Engineer: What surface does the binder cover, and what are the sequences?

Target, a DUF2283 domain-containing protein from Adhaeribacter: MWVKYNPGWLVALLQEQLPDKVDTIEAAKQCTRGVWEKKNYIYFVSIKNPDLPGSEWQFKENLILEDADRGMVVLDILKDGRIGGIQFVSSEE

Starting nanobody: QVQLVESGGGLVQVGGSLRLSCVVSGSQFVVSRVGWYRQAPGKRREMVADINMLGKTNYAGSVKGRFTISRDNAKKTSYLQMNNVKPEDTGVYYCRLERHFVYWGQGTQVTVSS

Here is the predicted structure of the unmutated complex.
Amino acid sequence: MWVKYNPGWLVALLQEQLPDKVDTIEAAKQCTRGVWEKKNYIYFVSIKNPDLPGSEWQFKENLILEDADRGMVVLDILKDGRIGGIQFVSSEE
Amino acid sequence: QVQLVESGGGLVQVGGSLRLSCVVSGSQFVVSRVGWYRQAPGKRREMVADINMLGKTNYAGSVKGRFTISRDNAKKTSYLQMNNVKPEDTGVYYCRLERHFVYWGQGTQVTVSS
Repeated sequence: MWVKYNPGWLVALLQEQLPDKVDTIEAAKQCTRGVWEKKNYIYFVSIKNPDLPGSEWQFKENLILEDADRGMVVLDILKDGRIGGIQFVSSEE
Repeated sequence: QVQLVESGGGLVQVGGSLRLSCVVSGSQFVVSRVGWYRQAPGKRREMVADINMLGKTNYAGSVKGRFTISRDNAKKTSYLQMNNVKPEDTGVYYCRLERHFVYWGQGTQVTVSS
């Protein structure tokens, strides 16, 4: 179920630590609706049929960041520049 | 596309050692939980060991002290070191890669002989 999400913490983190990643910062501002997969992952782009032809989810790379409150987080960057999702590594069981 | 290939299986004598390898294609290896599972004929596939992105390990009680899971992020490879093997360790060993998706390898056979 798609729910509202506030990406403000992520935008601020990127502006502070990686200000030259302008496209990623803009992509973060668009992460305003997502689906939680357990407590440790939220996706903003459908994960149906990942990396198959026609799928919205076309993985490009990970970006690993350290947040003072949330710990280590991993951004999944898609080939079209969107942020597909956020992994909260410290919440992993 | 993510693919997992296990290797290192074979015949090993009771009390012996064997090292399994799982090579993963794709950059998602580094950020994934990697696990080893096994299945004997007529039984359910069971967890043997896993290791998360931060290096924290978990083991099934039946293998604690005998098996060691590790990962080499540069080679995108996980290893399962099997020491002091027992007949009950016989089965097909599968590598499992997990984040928000789960990927399985095709398996490698381990047979412990007396």

Analyst: It covers strands bearing nonpolar and polar side chains, bordered by loops with aromatic and charged ones. All structures and binding effects here come from computation, not measurement. Numbering is sequential along each chain, not an antibody scheme, and residues are the binder's unless I assign them to the target.

Engineer: What about V to I at position 31, L to R at 54 and H to R at 100?

Analyst: That is predicted to bind worse. In the baseline, CDR1's V31 lies against target N62, I64 and V74, CDR2's L54 against target M72 and V89, and CDR3's H100 against target Y41 and W57. Charged arginines may suit those largely nonpolar spots poorly, but no reliable pose emerges.

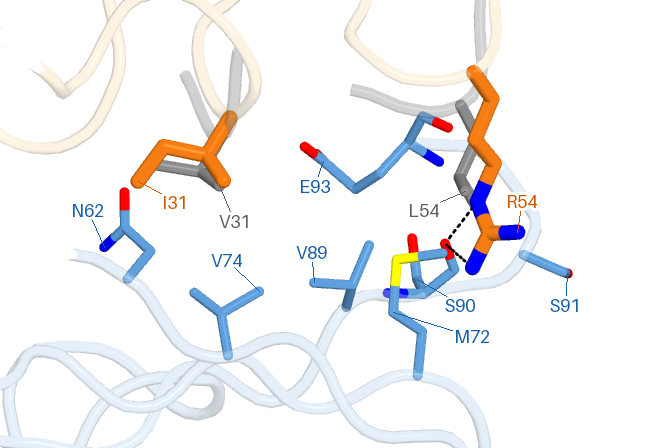
V to I at 31 and L to R at 54 near target V74 and V89, with old side chains gray, new ones orange and target residues blue. Only one of the repeated predictions is pictured each time, with dashes for its possible hydrogen bonds; the text follows the consensus of the predictions, so the two can differ.

Engineer: And Q to V at position 28, in CDR1, with M to F at 53, in CDR2?

Analyst: This is a poorer predicted binder. Q28 touches target F59, while M53 fits among target I64, M72, V74 and V89. A rigid ring might crowd that site, though the new placement is uncertain.

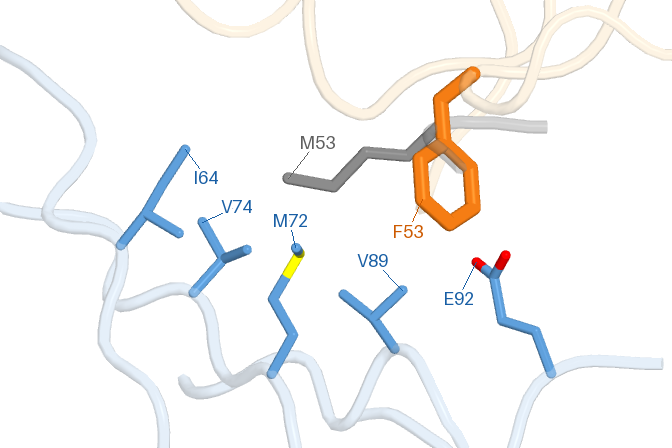
M to F at 53, with target I64, M72, V74 and V89.

Engineer: What of V to F at position 31, H to I at 100 and Y to N at 103?

Analyst: They are expected to enhance affinity greatly, and become the baseline. F31 keeps valine's partners and the backbone hydrogen bond to target Q87, perhaps filling the patch more fully. I100 retains target Y41 and trades target W57 for I47. Position 103, in CDR3, has no steady contact either way. CDR2 also shifts, leaving target M72 and V74 and gaining contacts with target E92 and E93. No single substitution can take the credit.

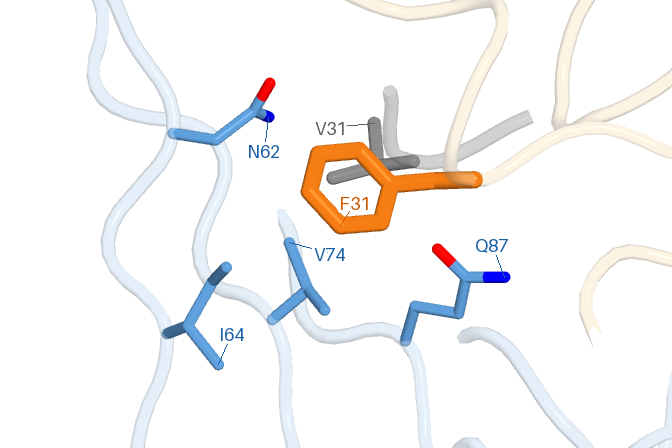
V to F at 31, with target N62, I64, V74 and Q87.

Engineer: Within CDR3, how about R to H at position 99 and F to Y at 101?

Analyst: Expect a much weaker binder, with no dependable pose. R99 forms a salt bridge with target D76 and a hydrogen bond with target Q87, which shorter, mostly neutral histidine probably cannot reproduce. Tyrosine adds a hydroxyl where F101 meets target I47, P50 and W57.

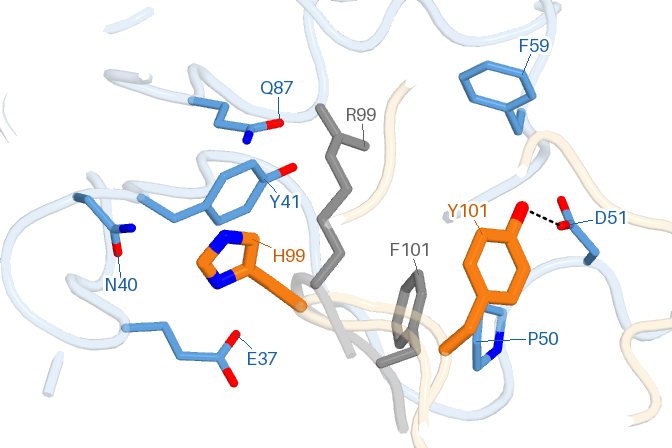
R to H at 99 and F to Y at 101, with target Y41, P50 and Q87.

Engineer: Take Q to Y at position 28 with I to Q at 100.

Analyst: The pair is predicted to destabilize the complex sharply. It puts a ring where Q28 meets target F59, and an amide where I100 meets target Y41 and I47. Without a trustworthy pose, the cause stays open.

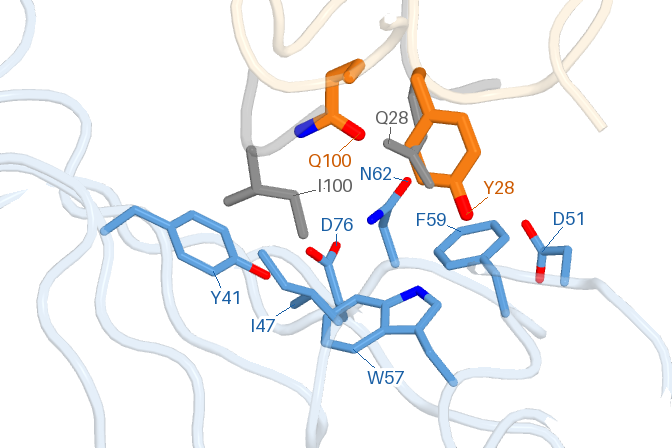
Q to Y at 28 and I to Q at 100, overlaid on the earlier pose near target F59 and Y41.

Engineer: And I to Q at position 100 with N to Y at 103?

Analyst: That is a better predicted binder, and the new baseline. Q100 loses target I47 but stays against target Y41, hydrogen-bonding to it and to target D76, as isoleucine's side chain cannot. Y103 only grazes target P50, and S27 gains contact with target F59. Since Q100 also features in the previous round, its value seems to depend on context.

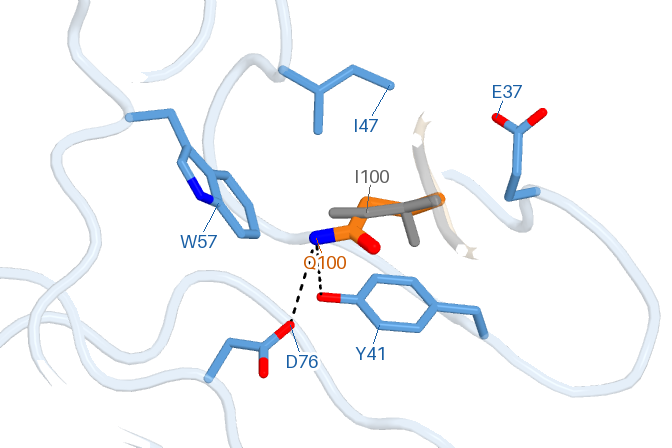
I to Q at 100, with target Y41, I47 and D76.

Engineer: What follows from M to F at position 53 and Q to H at 100?

Analyst: They are expected to reduce affinity greatly. F53 keeps methionine's partners, target V89 and E92, but H100 lacks glutamine's hydrogen bonds. F31 and R33 lose their bonds to target Q87 and E93, respectively. These losses may outweigh a new bond from Y103 to target D51.

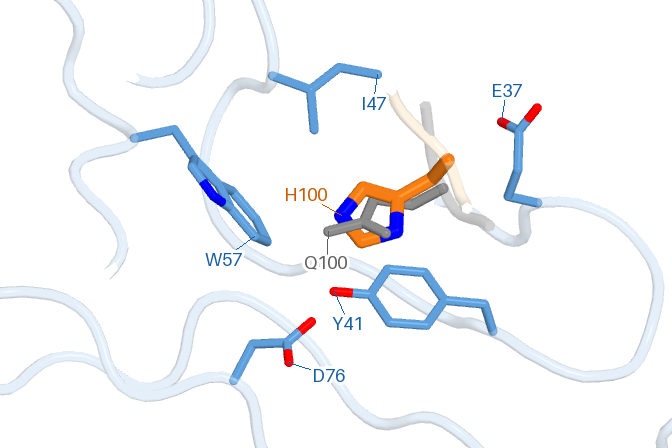
Q to H at 100, with target Y41 and D76.

Engineer: Consider M to F at position 53, L to I at 54 and F to L at 101.

Analyst: This is predicted to bind far worse, and its placement is unclear. M53 and L54 both rest on target V89, and F101 on the target loop around P50. All three stay nonpolar, so shape may matter.

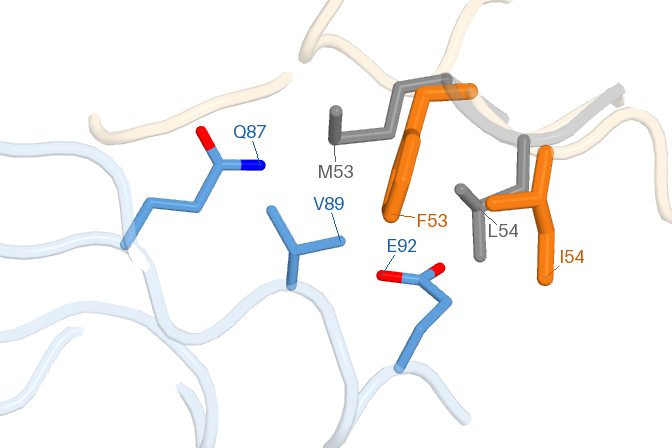
M to F at 53 and L to I at 54, with target V89 and E92.

Engineer: How about F to W at position 31 and R to Y at 99?

Analyst: It is a much poorer predicted binder, without a clear pose. Tryptophan may be too bulky beside target I64 and V74, and tyrosine has no charge for target D76.

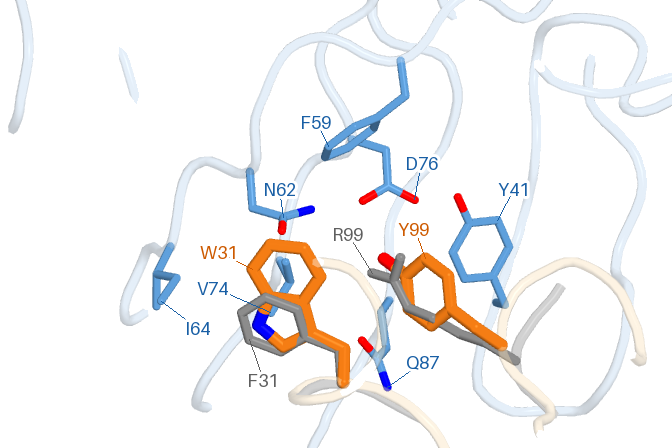
F to W at 31 and R to Y at 99, overlaid on the earlier pose near target V74 and D76.

Engineer: And R to T at position 99 with Y to F at 103?

Analyst: A large drop in affinity is expected. No firm pose emerges, but Y103 hardly reaches target P50, so I suspect the loss of R99's salt bridge more.

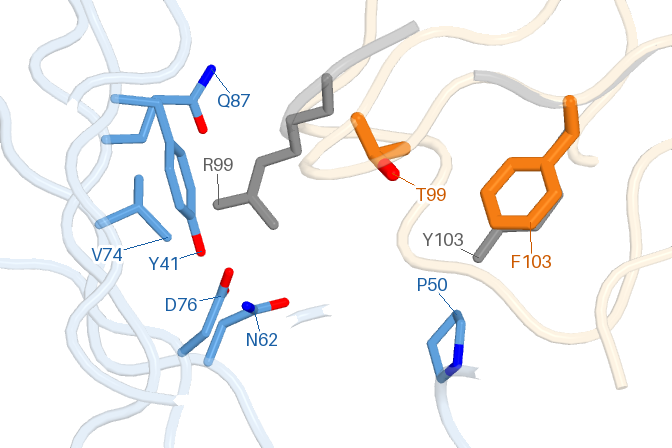
R to T at 99 and Y to F at 103, overlaid on the earlier pose near target D76 and P50.

Engineer: What about E to D at position 98, in CDR3, and R to L at 99?

Analyst: These are predicted to destabilize the complex severely, leaving its arrangement uncertain. Aspartate may fall short of target K38, E98's salt-bridge partner, while leucine cannot pair with target D76.

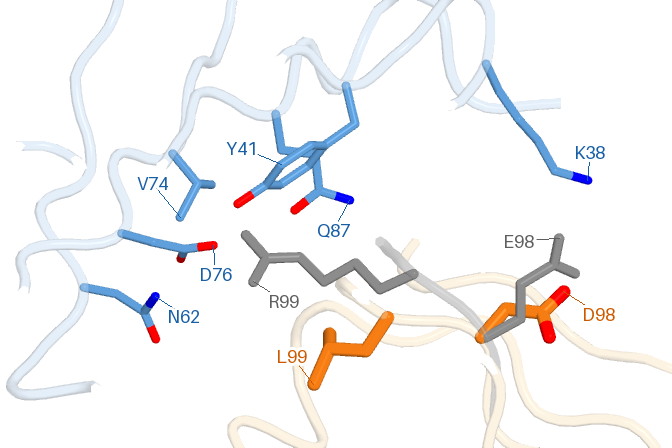
E to D at 98 and R to L at 99, overlaid on the earlier pose near target K38 and D76.

Engineer: Within CDR1, S to Q at position 27 and F to R at 31?

Analyst: That is expected to be a far weaker binder. Glutamine needs more room than S27 beside target F59, and arginine could bury charge against target I64 and V74. Both are guesses, as the pose is unresolved.

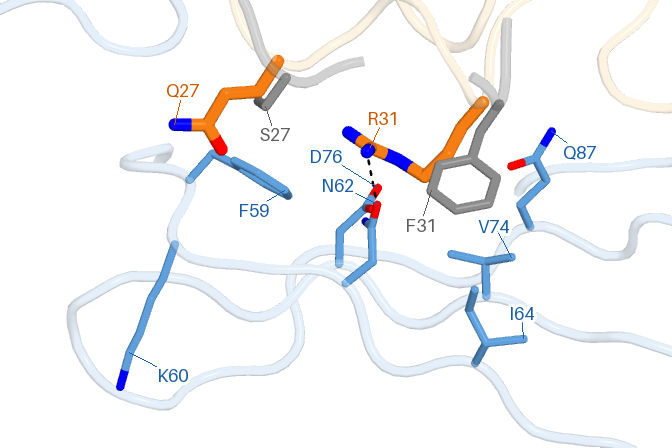
S to Q at 27 and F to R at 31, with target F59, I64 and V74.

Engineer: What of Q to Y at position 28 with Y to E at 103?

Analyst: This is predicted to bind better and becomes the baseline. Q28 has no steady contact by now, whereas Y28 lies against target D51 and F59 and hydrogen-bonds to target D51 and W57. A ring with a hydroxyl plausibly suits that aromatic, acidic corner. E103, like tyrosine, just brushes target P50. Meanwhile R99 gains target Y41, Q100 loses its hydrogen bonds but gains target I47, and F101 leaves target W57. Round five also includes Y28, so its partners may matter.

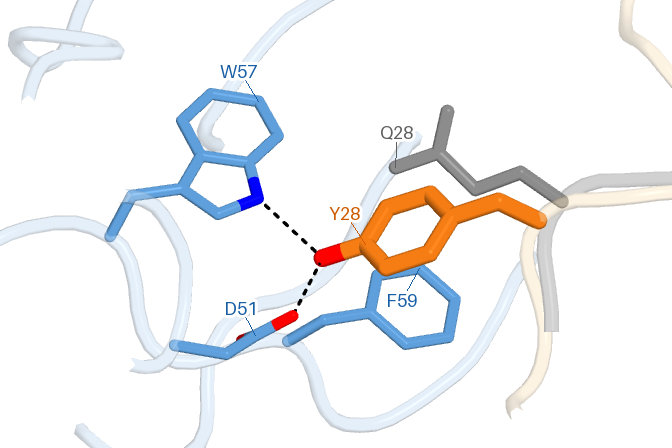
Q to Y at 28, with target D51, W57 and F59.

Engineer: And S to T at position 27 with R to T at 33, both in CDR1?

Analyst: They make a far poorer predicted binder. T27 still touches target F59, but T33 scarcely reaches target E92, losing arginine's salt bridge there and its bond to the backbone of target E93. That probably outweighs removing a like charge near target K38. Y28 also loses target D51.

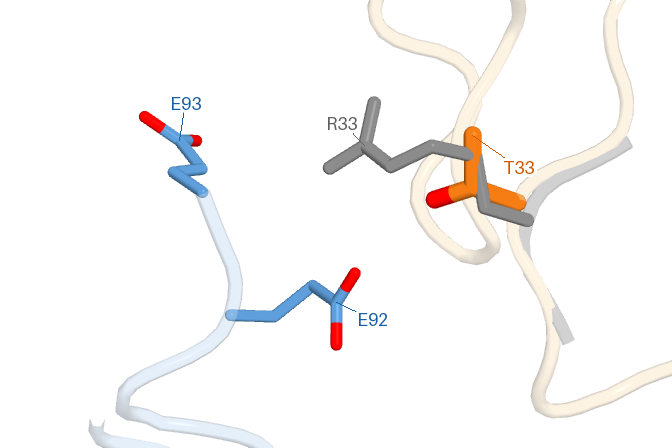
R to T at 33, with target E92 and E93.

Engineer: How about L to G at position 54 and F to K at 101?

Analyst: Much worse binding is predicted, with no settled pose. Glycine removes the side chain covering target V89 and E92, and lysine replaces the ring against target P50, so lost packing is plausible.

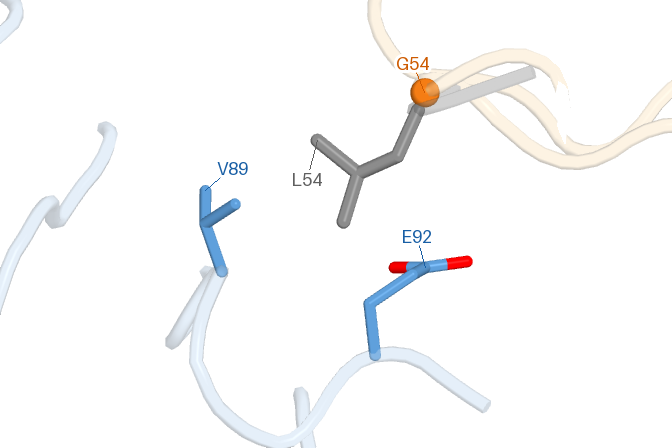
L to G at 54, overlaid on the earlier pose near target V89 and E92.

Engineer: Take Y to I at position 28 with F to V at 31.

Analyst: That is expected to reduce affinity steeply. The pose is doubtful, but isoleucine cannot make tyrosine's side-chain hydrogen bonds, and valine offers target I64 and V74 less surface.

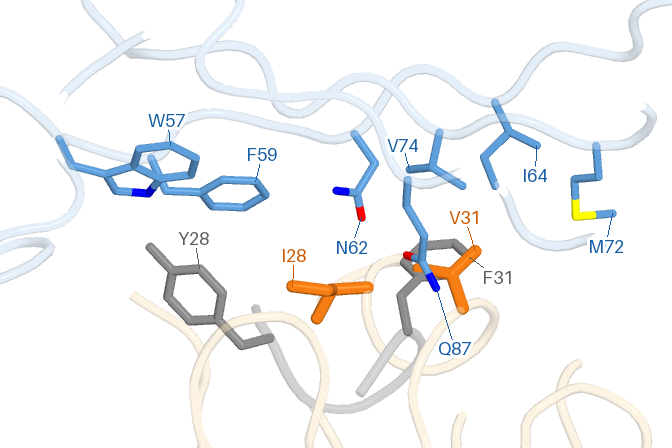
Y to I at 28 and F to V at 31, with target W57, F59, I64 and V74.

Engineer: And Y to V at position 28, F to L at 31 and R to Q at 99?

Analyst: The result is a much weaker predicted binder, again with no reliable pose. It removes both CDR1 rings and the charge facing target D76, and any of these could contribute.

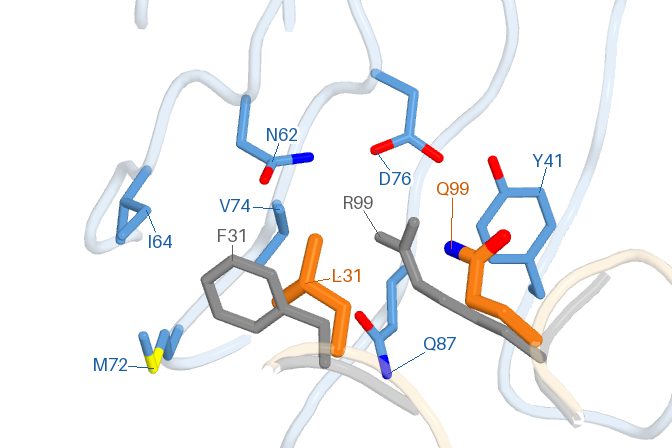
F to L at 31 and R to Q at 99, overlaid on the earlier pose near target V74 and D76.

Engineer: Which design comes out best overall?

Analyst: The round thirteen design, carrying Y28, F31, Q100 and E103. It is predicted to bind far better than the start, with a confidently modelled interface.

Its sequence: QVQLVESGGGLVQVGGSLRLSCVVSGSYFVFSRVGWYRQAPGKRREMVADINMLGKTNYAGSVKGRFTISRDNAKKTSYLQMNNVKPEDTGVYYCRLERQFVEWGQGTQVTVSS

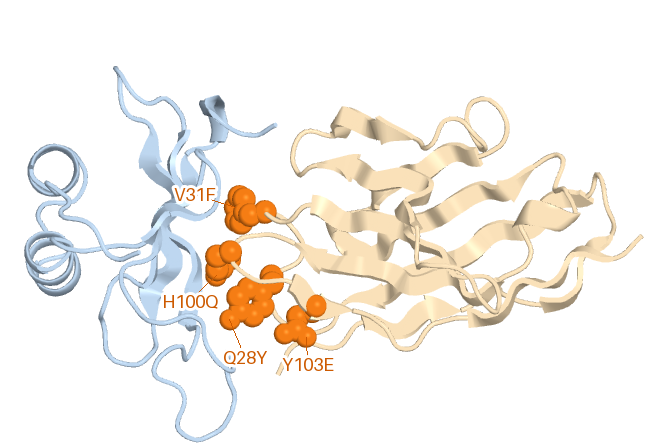
The final complex, target pale blue and binder pale orange, with side chains that differ from the start as orange spheres.

Engineer: So what does this target want?

Analyst: The predictions favor phenylalanine at 31 against target I64 and V74, and tyrosine at 28 by target D51, W57 and F59. They favor three salt bridges: R33 to target E92, E98 to target K38, and R99 to target D76. M53 and L54 cover target V89, glutamine at 100 lies against target Y41, and F101 meets target P50, while 103 contributes little direct contact.

Substitutions always come in groups, so individual effects remain inferences. Still, the predictions argue against replacing R99, shortening the other salt-bridge side chains, putting phenylalanine at 53, or introducing charge at 31, 54 or 101.